The target is a response regulator from Devosia sp.

Target sequence: MTSTILILQNERLYADYVEQMFVELGFTVGGAFCTAGDAKRWLVDHEPDVAVIDAEVQDGDCIELARRLKARGVPFVVYSTVTPIGKSAHPLLSTGTFLKKPANRAALLASVTGVLDGSQA

Starting minibinder: MLEEIKEVKKKLEEIYYKNPDNPLAREAYSQVKFYSKIIDAEDEEERRAILDFLSFALRYVERFVASQ

Structure prediction before any mutation:
Amino acid sequence: MTSTILILQNERLYADYVEQMFVELGFTVGGAFCTAGDAKRWLVDHEPDVAVIDAEVQDGDCIELARRLKARGVPFVVYSTVTPIGKSAHPLLSTGTFLKKPANRAALLASVTGVLDGSQA
Amino acid sequence: MLEEIKEVKKKLEEIYYKNPDNPLAREAYSQVKFYSKIIDAEDEEERRAILDFLSFALRYVERFVASQ
């Protein structure tokens, strides 16, 4: 069974890198976007099984996107160089698992499979 | 591994200098500068992740910038 992943990263090159990585790991990439707006538009007609999102992208923070993912029951990993770690981070971003850039393939895969397995977070 | 990262960095910088107006070359240069600041990352897995990304960036930029 192939999981569909939504990717949102601040830089086009890094978004494409993460896309290629997950394709090689056996995922279907629903989309790899650089703005929360594009990701939200994609979500109108599609439903991913999991998302990997940056904390902040070209059009601002990802808090509203996280709200939509949570409302749909879509687990997500916050994959970012910005470390809003700890209990003082914004609550909606904190419902996802945080992973700091740069991470190798194994760490990214483990984070994604972890949130897929533990979708009650 | 540090030598491999330095070599990829040099190649990406050369592409940027030849193509300063190209958005992909500019992004790759920015990423090289960022990861160069954290190259002293403490473990081999972090350095491997940096090398993997920069190697991808080099192939990607070579394909879409140099092929023009």
């Amino acid at each position: 069974m192939t999981s569909t992943i939504l990717i949102l990263q601040n830089e086009r090159l890094y978004a494409d890198y993460v896309e290629q990585m997950f394709v090689e790991l056996g995922f279907t990439v629903g989309g790899a976007f650089c703005t929360a707006g594009d990701a939200k538009r994609w979500l109108v007609d599609h439903e991913p099984d999991v998302a990997v999102i940056d904390a902040e992208v070209q059009d601002g923070d990802c808090i509203e996107l996280a709200r939509r993912l949570k409302a749909r029951g879509v687990p997500f990993v916050v994959y970012s160089t910005v470390t809003p770690i700890g209990k003082s981070a914004h609550p909606l971003l904190s419902t996802g698992t945080f992973l700091k850039k740069p991470a190798n393939r194994a760490a990214l895969l483990a984070s994604v499979t972890g949130v897929l397995d533990g979708s009650q977070a | 591994m540090l030598e491999e990262i330095k070599e990829v960095k040099k190649k990406l910088e050369e592409i940027y200098y030849k193509n300063p107006d190209n958005p992909l070359a500019r992004e790759a240069y920015s990423q090289v500068k960022f990861y160069s600041k954290i190259i002293d990352a403490e473990d081999e897995e972090e350095r491997r992740a940096i090398l993997d990304f920069l190697s991808f960036a080099l192939r990607y930029v070579e394909r879409f910038v140099a092929s023009q």

All structures and outcomes here come from computation, not experiment.

## Round 1: E7S

The binder's E7, on helix 1, has no lasting contact with the target. E7S is predicted to leave the complex about as stable as before, so the starting design remains the parent, the best design so far. Serine makes no steady contact either, and a lost contact between binder I38 and target P102 seems to matter little.

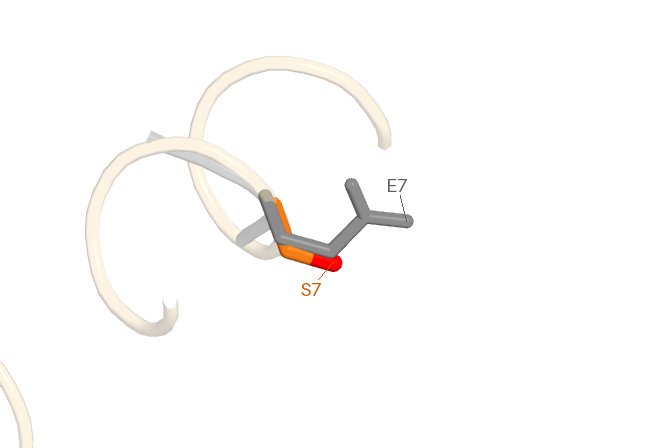
E7S, with the old side chain in gray and the new in orange; target residues, otherwise blue, are too distant to appear. Dashes in these pictures mark polar contacts in a single prediction; the text follows the consensus of the predictions, so the two can differ.

## Round 2: Y60K

On helix 3, the binder's Y60 rests against target L13 and D16, hydrogen-bonding to the latter. With Y60K in place, the binder is expected to bind better, and this design becomes the parent. Lysine keeps both neighbors and forms a salt bridge with D16. Pairing opposite charges probably explains the gain, which comes even as binder I38 leaves target P102.

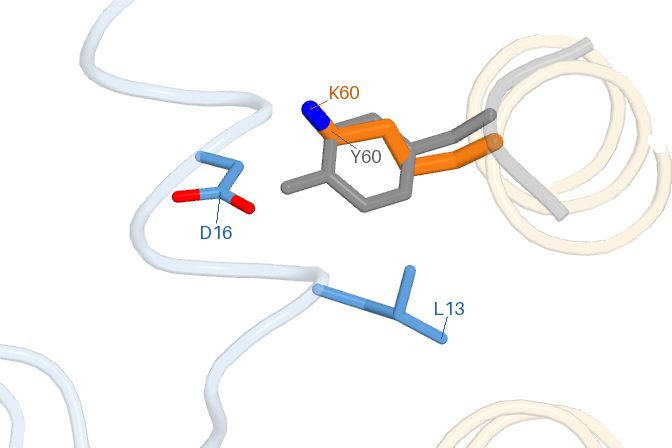
Y60K beside target L13 and D16.

## Round 3: Y35H

The binder's Y35, on helix 2, lies against target P102. The modelled complex with Y35H is looser than the parent's, so tyrosine stays. Histidine still touches P102, but its smaller, more polar ring may be a poorer partner for a nonpolar proline.

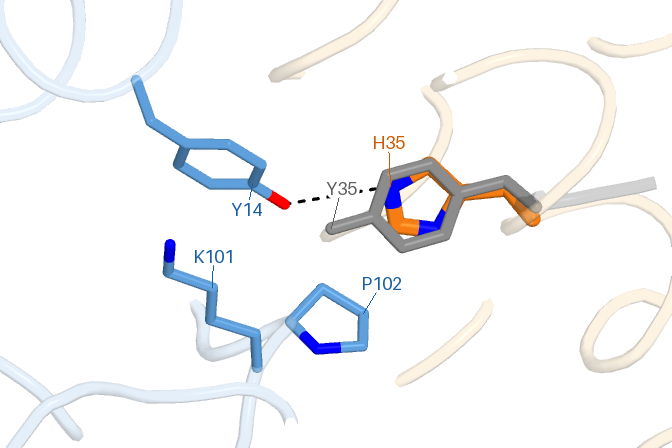
Y35H with target Y14, K101 and P102.

## Round 4: E27D

The parent's E27, on helix 2, touches target E11, R12 and L13 and hydrogen-bonds to the backbone of the last two. E27D leaves predicted stability essentially unchanged and is not adopted. The shorter aspartate packs only against L13 but keeps the backbone hydrogen bonds, suggesting that they matter more than the extra packing.

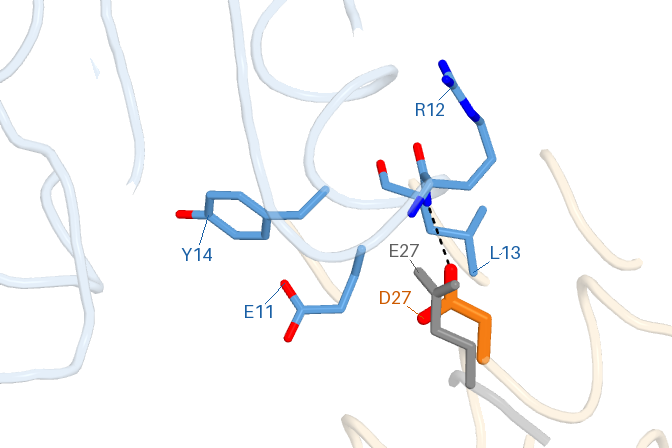
E27D with target E11, R12, L13 and Y14.

## Round 5: L24S and Y35H

On binder helix 2, L24 covers target R12 and L13, while Y35 meets target P102. With L24S and Y35H, the binder is predicted to bind far worse, and the parent stands. Serine only grazes L13, and histidine has no steady contact. Since Y35H alone costs less, losing leucine's nonpolar bulk probably adds to the damage.

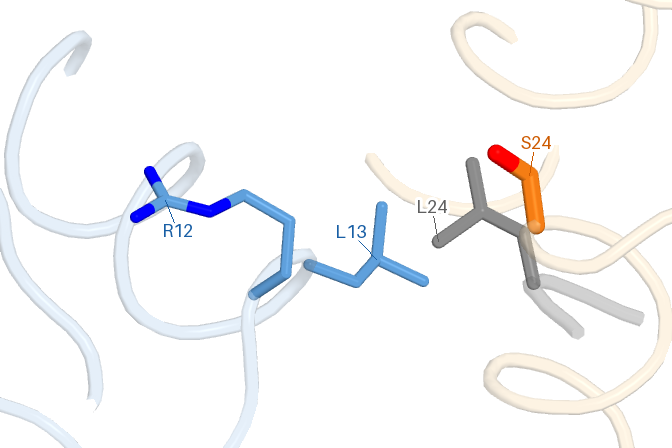
L24S beside target R12 and L13.

## Round 6: A28R

The binder's A28, on helix 2, just brushes target L13. The complex bearing A28R is expected to be much looser, so the mutation is dropped. Arginine presses against L13, while binder L24 and E27 lose their hold on that residue, including a backbone hydrogen bond. The long side chain appears to crowd out its neighbors, outweighing a new contact between binder Y35 and target Y14.

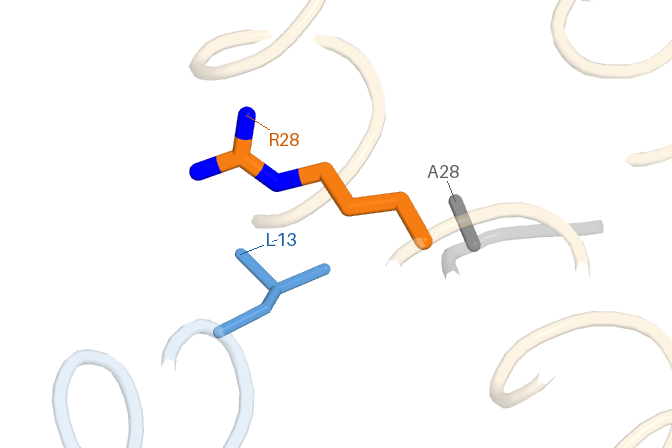
A28R beside target L13.

## Round 7: E27Q and F53I

Binder E27 bonds to the target backbone at R12 and L13, and binder F53, on helix 3, sits against target L13, Y14 and Y17. Together, E27Q and F53I greatly destabilize the modelled complex, and neither is kept. Glutamine retains only the backbone bond to L13. Binder I53 and L24 both lose L13, although F56 now reaches it. Weaker hydrogen bonding and the missing aromatic ring could each contribute.

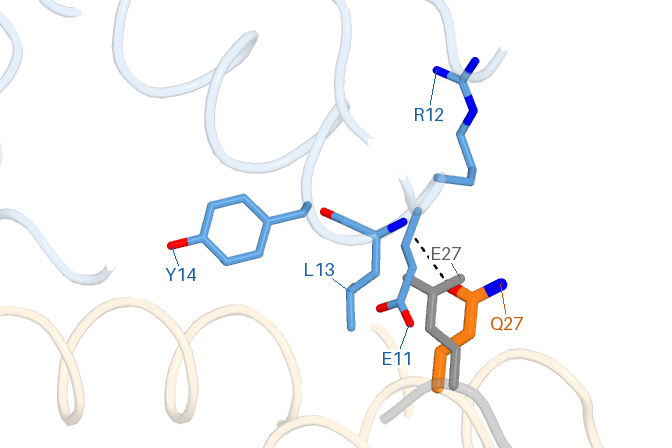
E27Q with target E11, R12, L13 and Y14.

## Round 8: Y35G and I50Y

Binder Y35 and I50, the latter on helix 3, both touch target P102. With Y35G and I50Y in place, predicted binding is worse, and the parent stays. Glycine has no side chain to offer, and the new tyrosine hardly reaches P102. Uncovering the proline is a plausible cause, though the two effects cannot be separated.

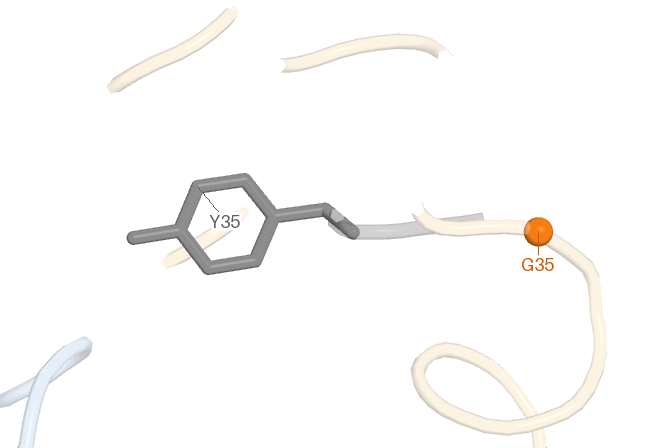
Y35G, with the old binder laid onto the new pose and no target residue near enough to draw.

## Round 9: Q31R

The binder's Q31, on helix 2, leans on target E11. The complex formed with Q31R is computed to be looser, so it is set aside. Arginine makes a salt bridge with E11 and touches target Y14, which also gains a hydrogen bond from binder Y35. These apparently useful contacts do not explain the result.

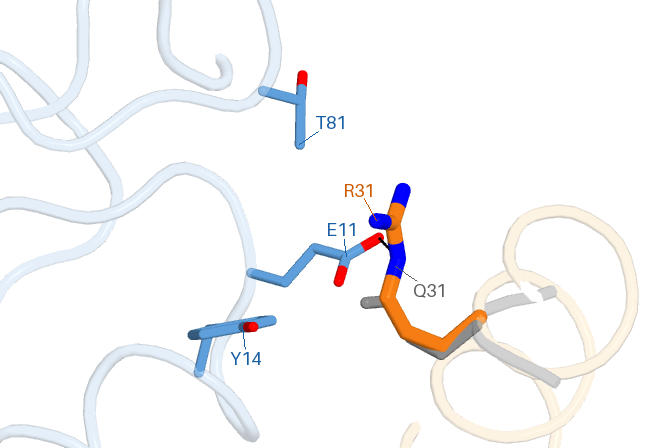
Q31R with target E11, Y14 and T81.

## Round 10: A28V

The parent's A28 makes only glancing contact with target L13. A28V is predicted to destabilize the complex and is not kept. Valine packs against L13, but binder L24 loses that contact and binder E27 slips off target E11. As with arginine, added bulk seems to disturb the neighbors.

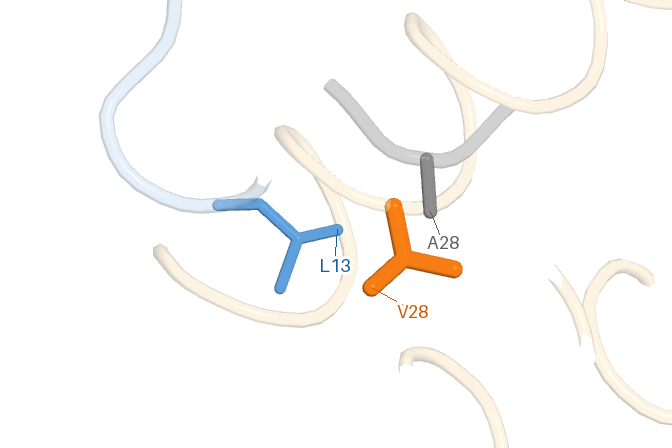
A28V beside target L13.

## Round 11: Y35F

Binder Y35 rests its ring on target P102. With Y35F, the binder is expected to bind about equally well, and the parent is unchanged. Phenylalanine keeps P102 and adds target Y14, while binder E46 also reaches P102. The ring therefore looks more important than the hydroxyl group.

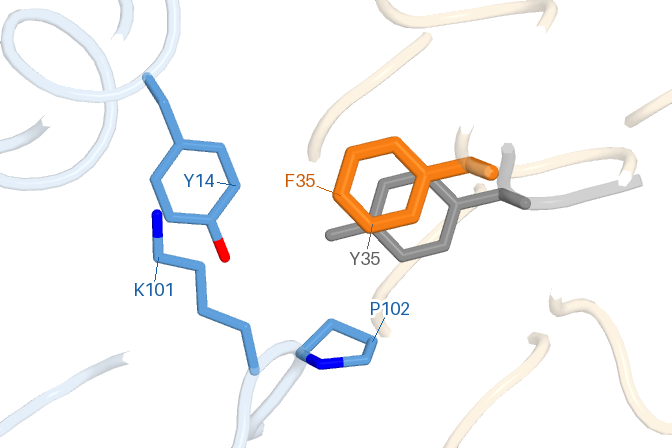
Y35F with target Y14, K101 and P102.

## Round 12: E27K and F53H

The binder's E27 holds the target backbone at R12 and L13, and its F53 meets target L13, Y14 and Y17. The complex bearing E27K and F53H is predicted to be far looser, so both are discarded. No reliable binding pose emerges from which to read contacts. Chemistry suggests two possible problems: lysine cannot accept hydrogen bonds as glutamate does, and histidine brings polarity to a largely nonpolar patch.

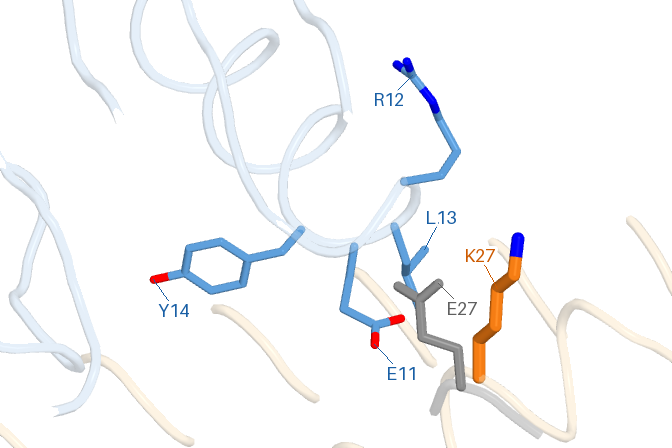
E27K with target E11, R12, L13 and Y14.

## Round 13: L24Y and A57G

Binder L24 lies across target R12 and L13, while A57, on binder helix 3, skims L13. L24Y with A57G strongly destabilizes the computed complex, leaving the parent in place. Tyrosine only brushes R12, and glycine stays marginal at L13. Binder E46 and F56 pick up target P102 and L13, respectively. The ring may fit poorly where leucine sat, and glycine may weaken its helix.

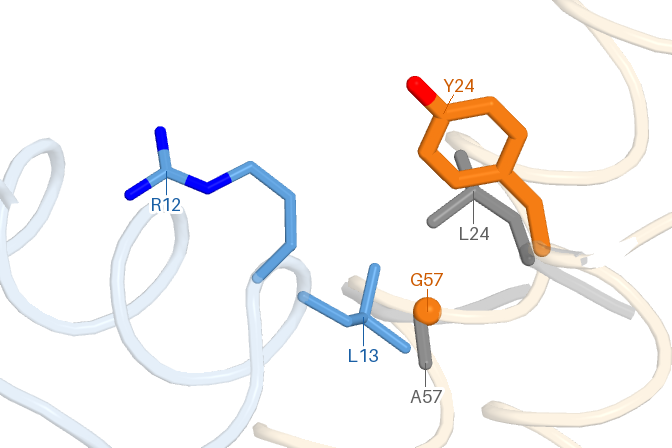
L24Y and A57G with target R12 and L13.

## Round 14: Y35W and F56A

Binder Y35 touches target P102, and F56, on binder helix 3, spans target D16, Y17 and Q20. With Y35W and F56A in place, predicted binding is about the same, so neither is carried forward. Tryptophan reaches target T81, K101 and P102, alanine keeps only Y17, and binder E46 gains P102. A gain may offset a loss, or both mutations may matter little.

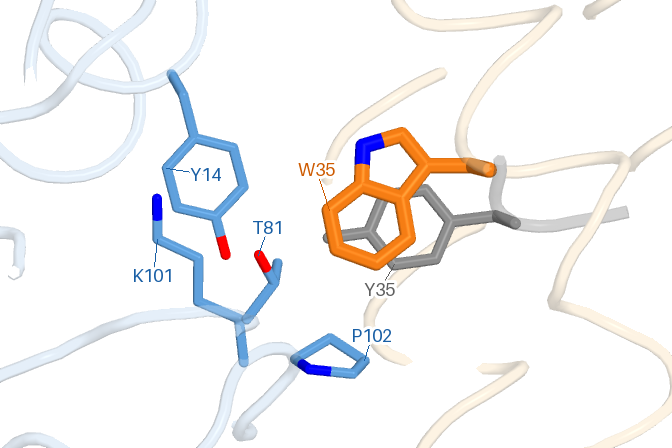
Y35W with target Y14, T81, K101 and P102.

## Round 15: E27K and A28F

The parent's E27 bonds to the backbone of target R12 and L13, with its neighbor A28 at the edge of L13. The modelled complex with E27K and A28F is much looser, and the pair is dropped. Lysine has no lasting contact, phenylalanine presses on L13, and binder Y35 loses target P102. Both the missing hydrogen bonds and crowding are plausible causes.

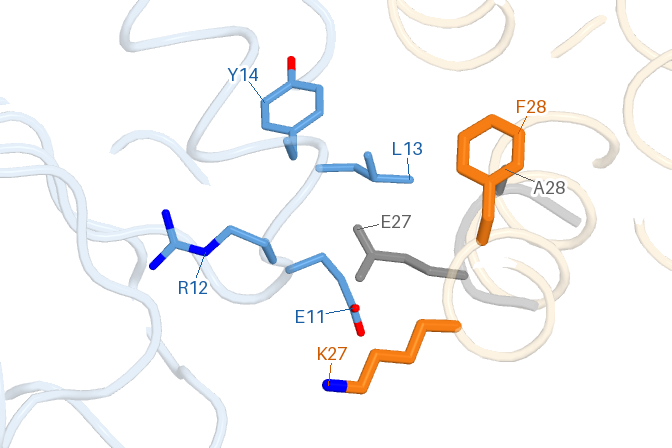
E27K and A28F with target E11, R12, L13 and Y14.

## Round 16: Q31L and I50L

Binder Q31 contacts target E11, and binder I50 contacts target P102. Q31L and I50L together are predicted to stabilize the complex, and both join Y60K in the new parent. L31 keeps E11 and adds target L13, L50 only grazes P102, and binder Y35 gains target Y14 and T81. Better nonpolar packing around L13 and Y14 may be responsible, but neither mutation is tested alone.

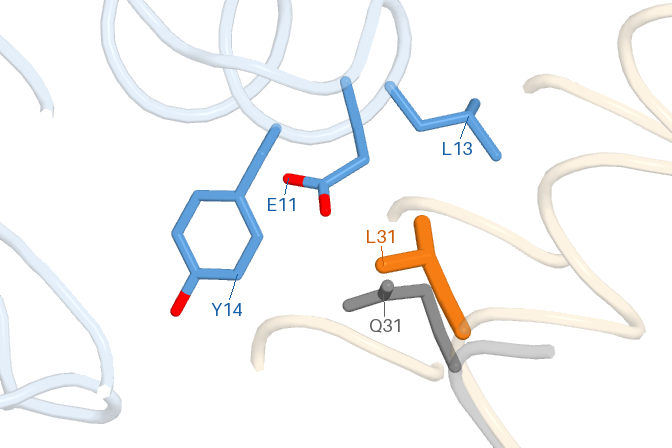
Q31L with target E11, L13 and Y14.

## Round 17: A28G and V32A

On binder helix 2, A28 lightly touches target L13, and V32 has no steady target contact. With A28G and V32A, the binder is expected to bind better, so both are kept. The contacts are essentially unchanged and do not explain the gain. Smaller residues might let the helix settle more comfortably, which would fit the losses seen with bulk at position 28, but either mutation could be responsible.

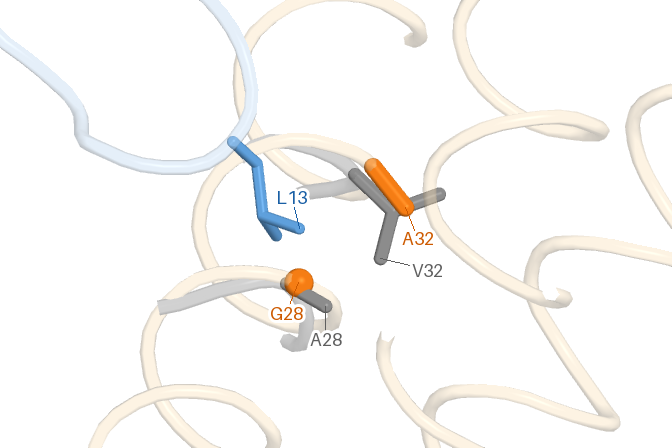
A28G and V32A with target L13.

## What the target wants

The best design carries A28G, Q31L, V32A, I50L and Y60K. Its interface is modelled with confidence, and it is predicted to bind far better than the starting design.

Final sequence: MLEEIKEVKKKLEEIYYKNPDNPLAREGYSLAKFYSKIIDAEDEEERRALLDFLSFALRKVERFVASQ

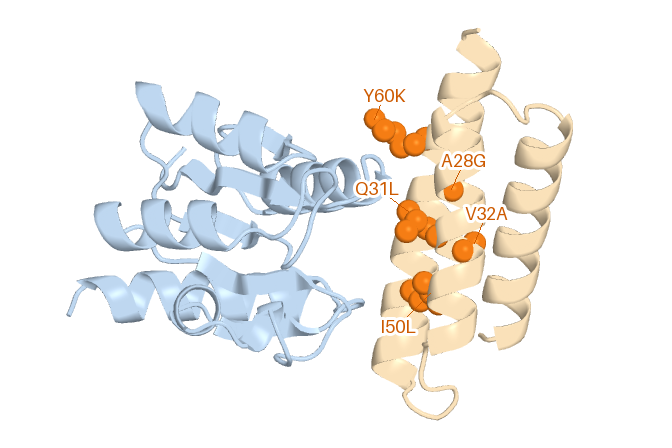
The final complex, with the target in pale blue, the binder in pale orange and the mutated side chains as orange spheres.

The predictions favor surrounding target L13 with nonpolar side chains, here the binder's L24, L31, F53, A57 and V61, with F53 also covering target Y14 and Y17. Polar contacts flank this patch. An acidic residue at binder position 27, either glutamate or aspartate, bonds to the target backbone at R12 and L13, and lysine at binder position 60 pairs with target D16.

Near target P102, the predictions favor a large, mostly nonpolar ring at binder position 35. Tyrosine and phenylalanine serve about equally, and tryptophan is tolerated alongside F56A. Binder position 28 fares best when small, with glycine favored in combination with alanine at 32.

The binder mutations to avoid, by these predictions, are added bulk at 28, arginine at 31 and histidine at 35. Replacing L24 or F53, removing the acid at 27 and putting glycine at 35 also look unfavorable, though that evidence comes only from paired mutations.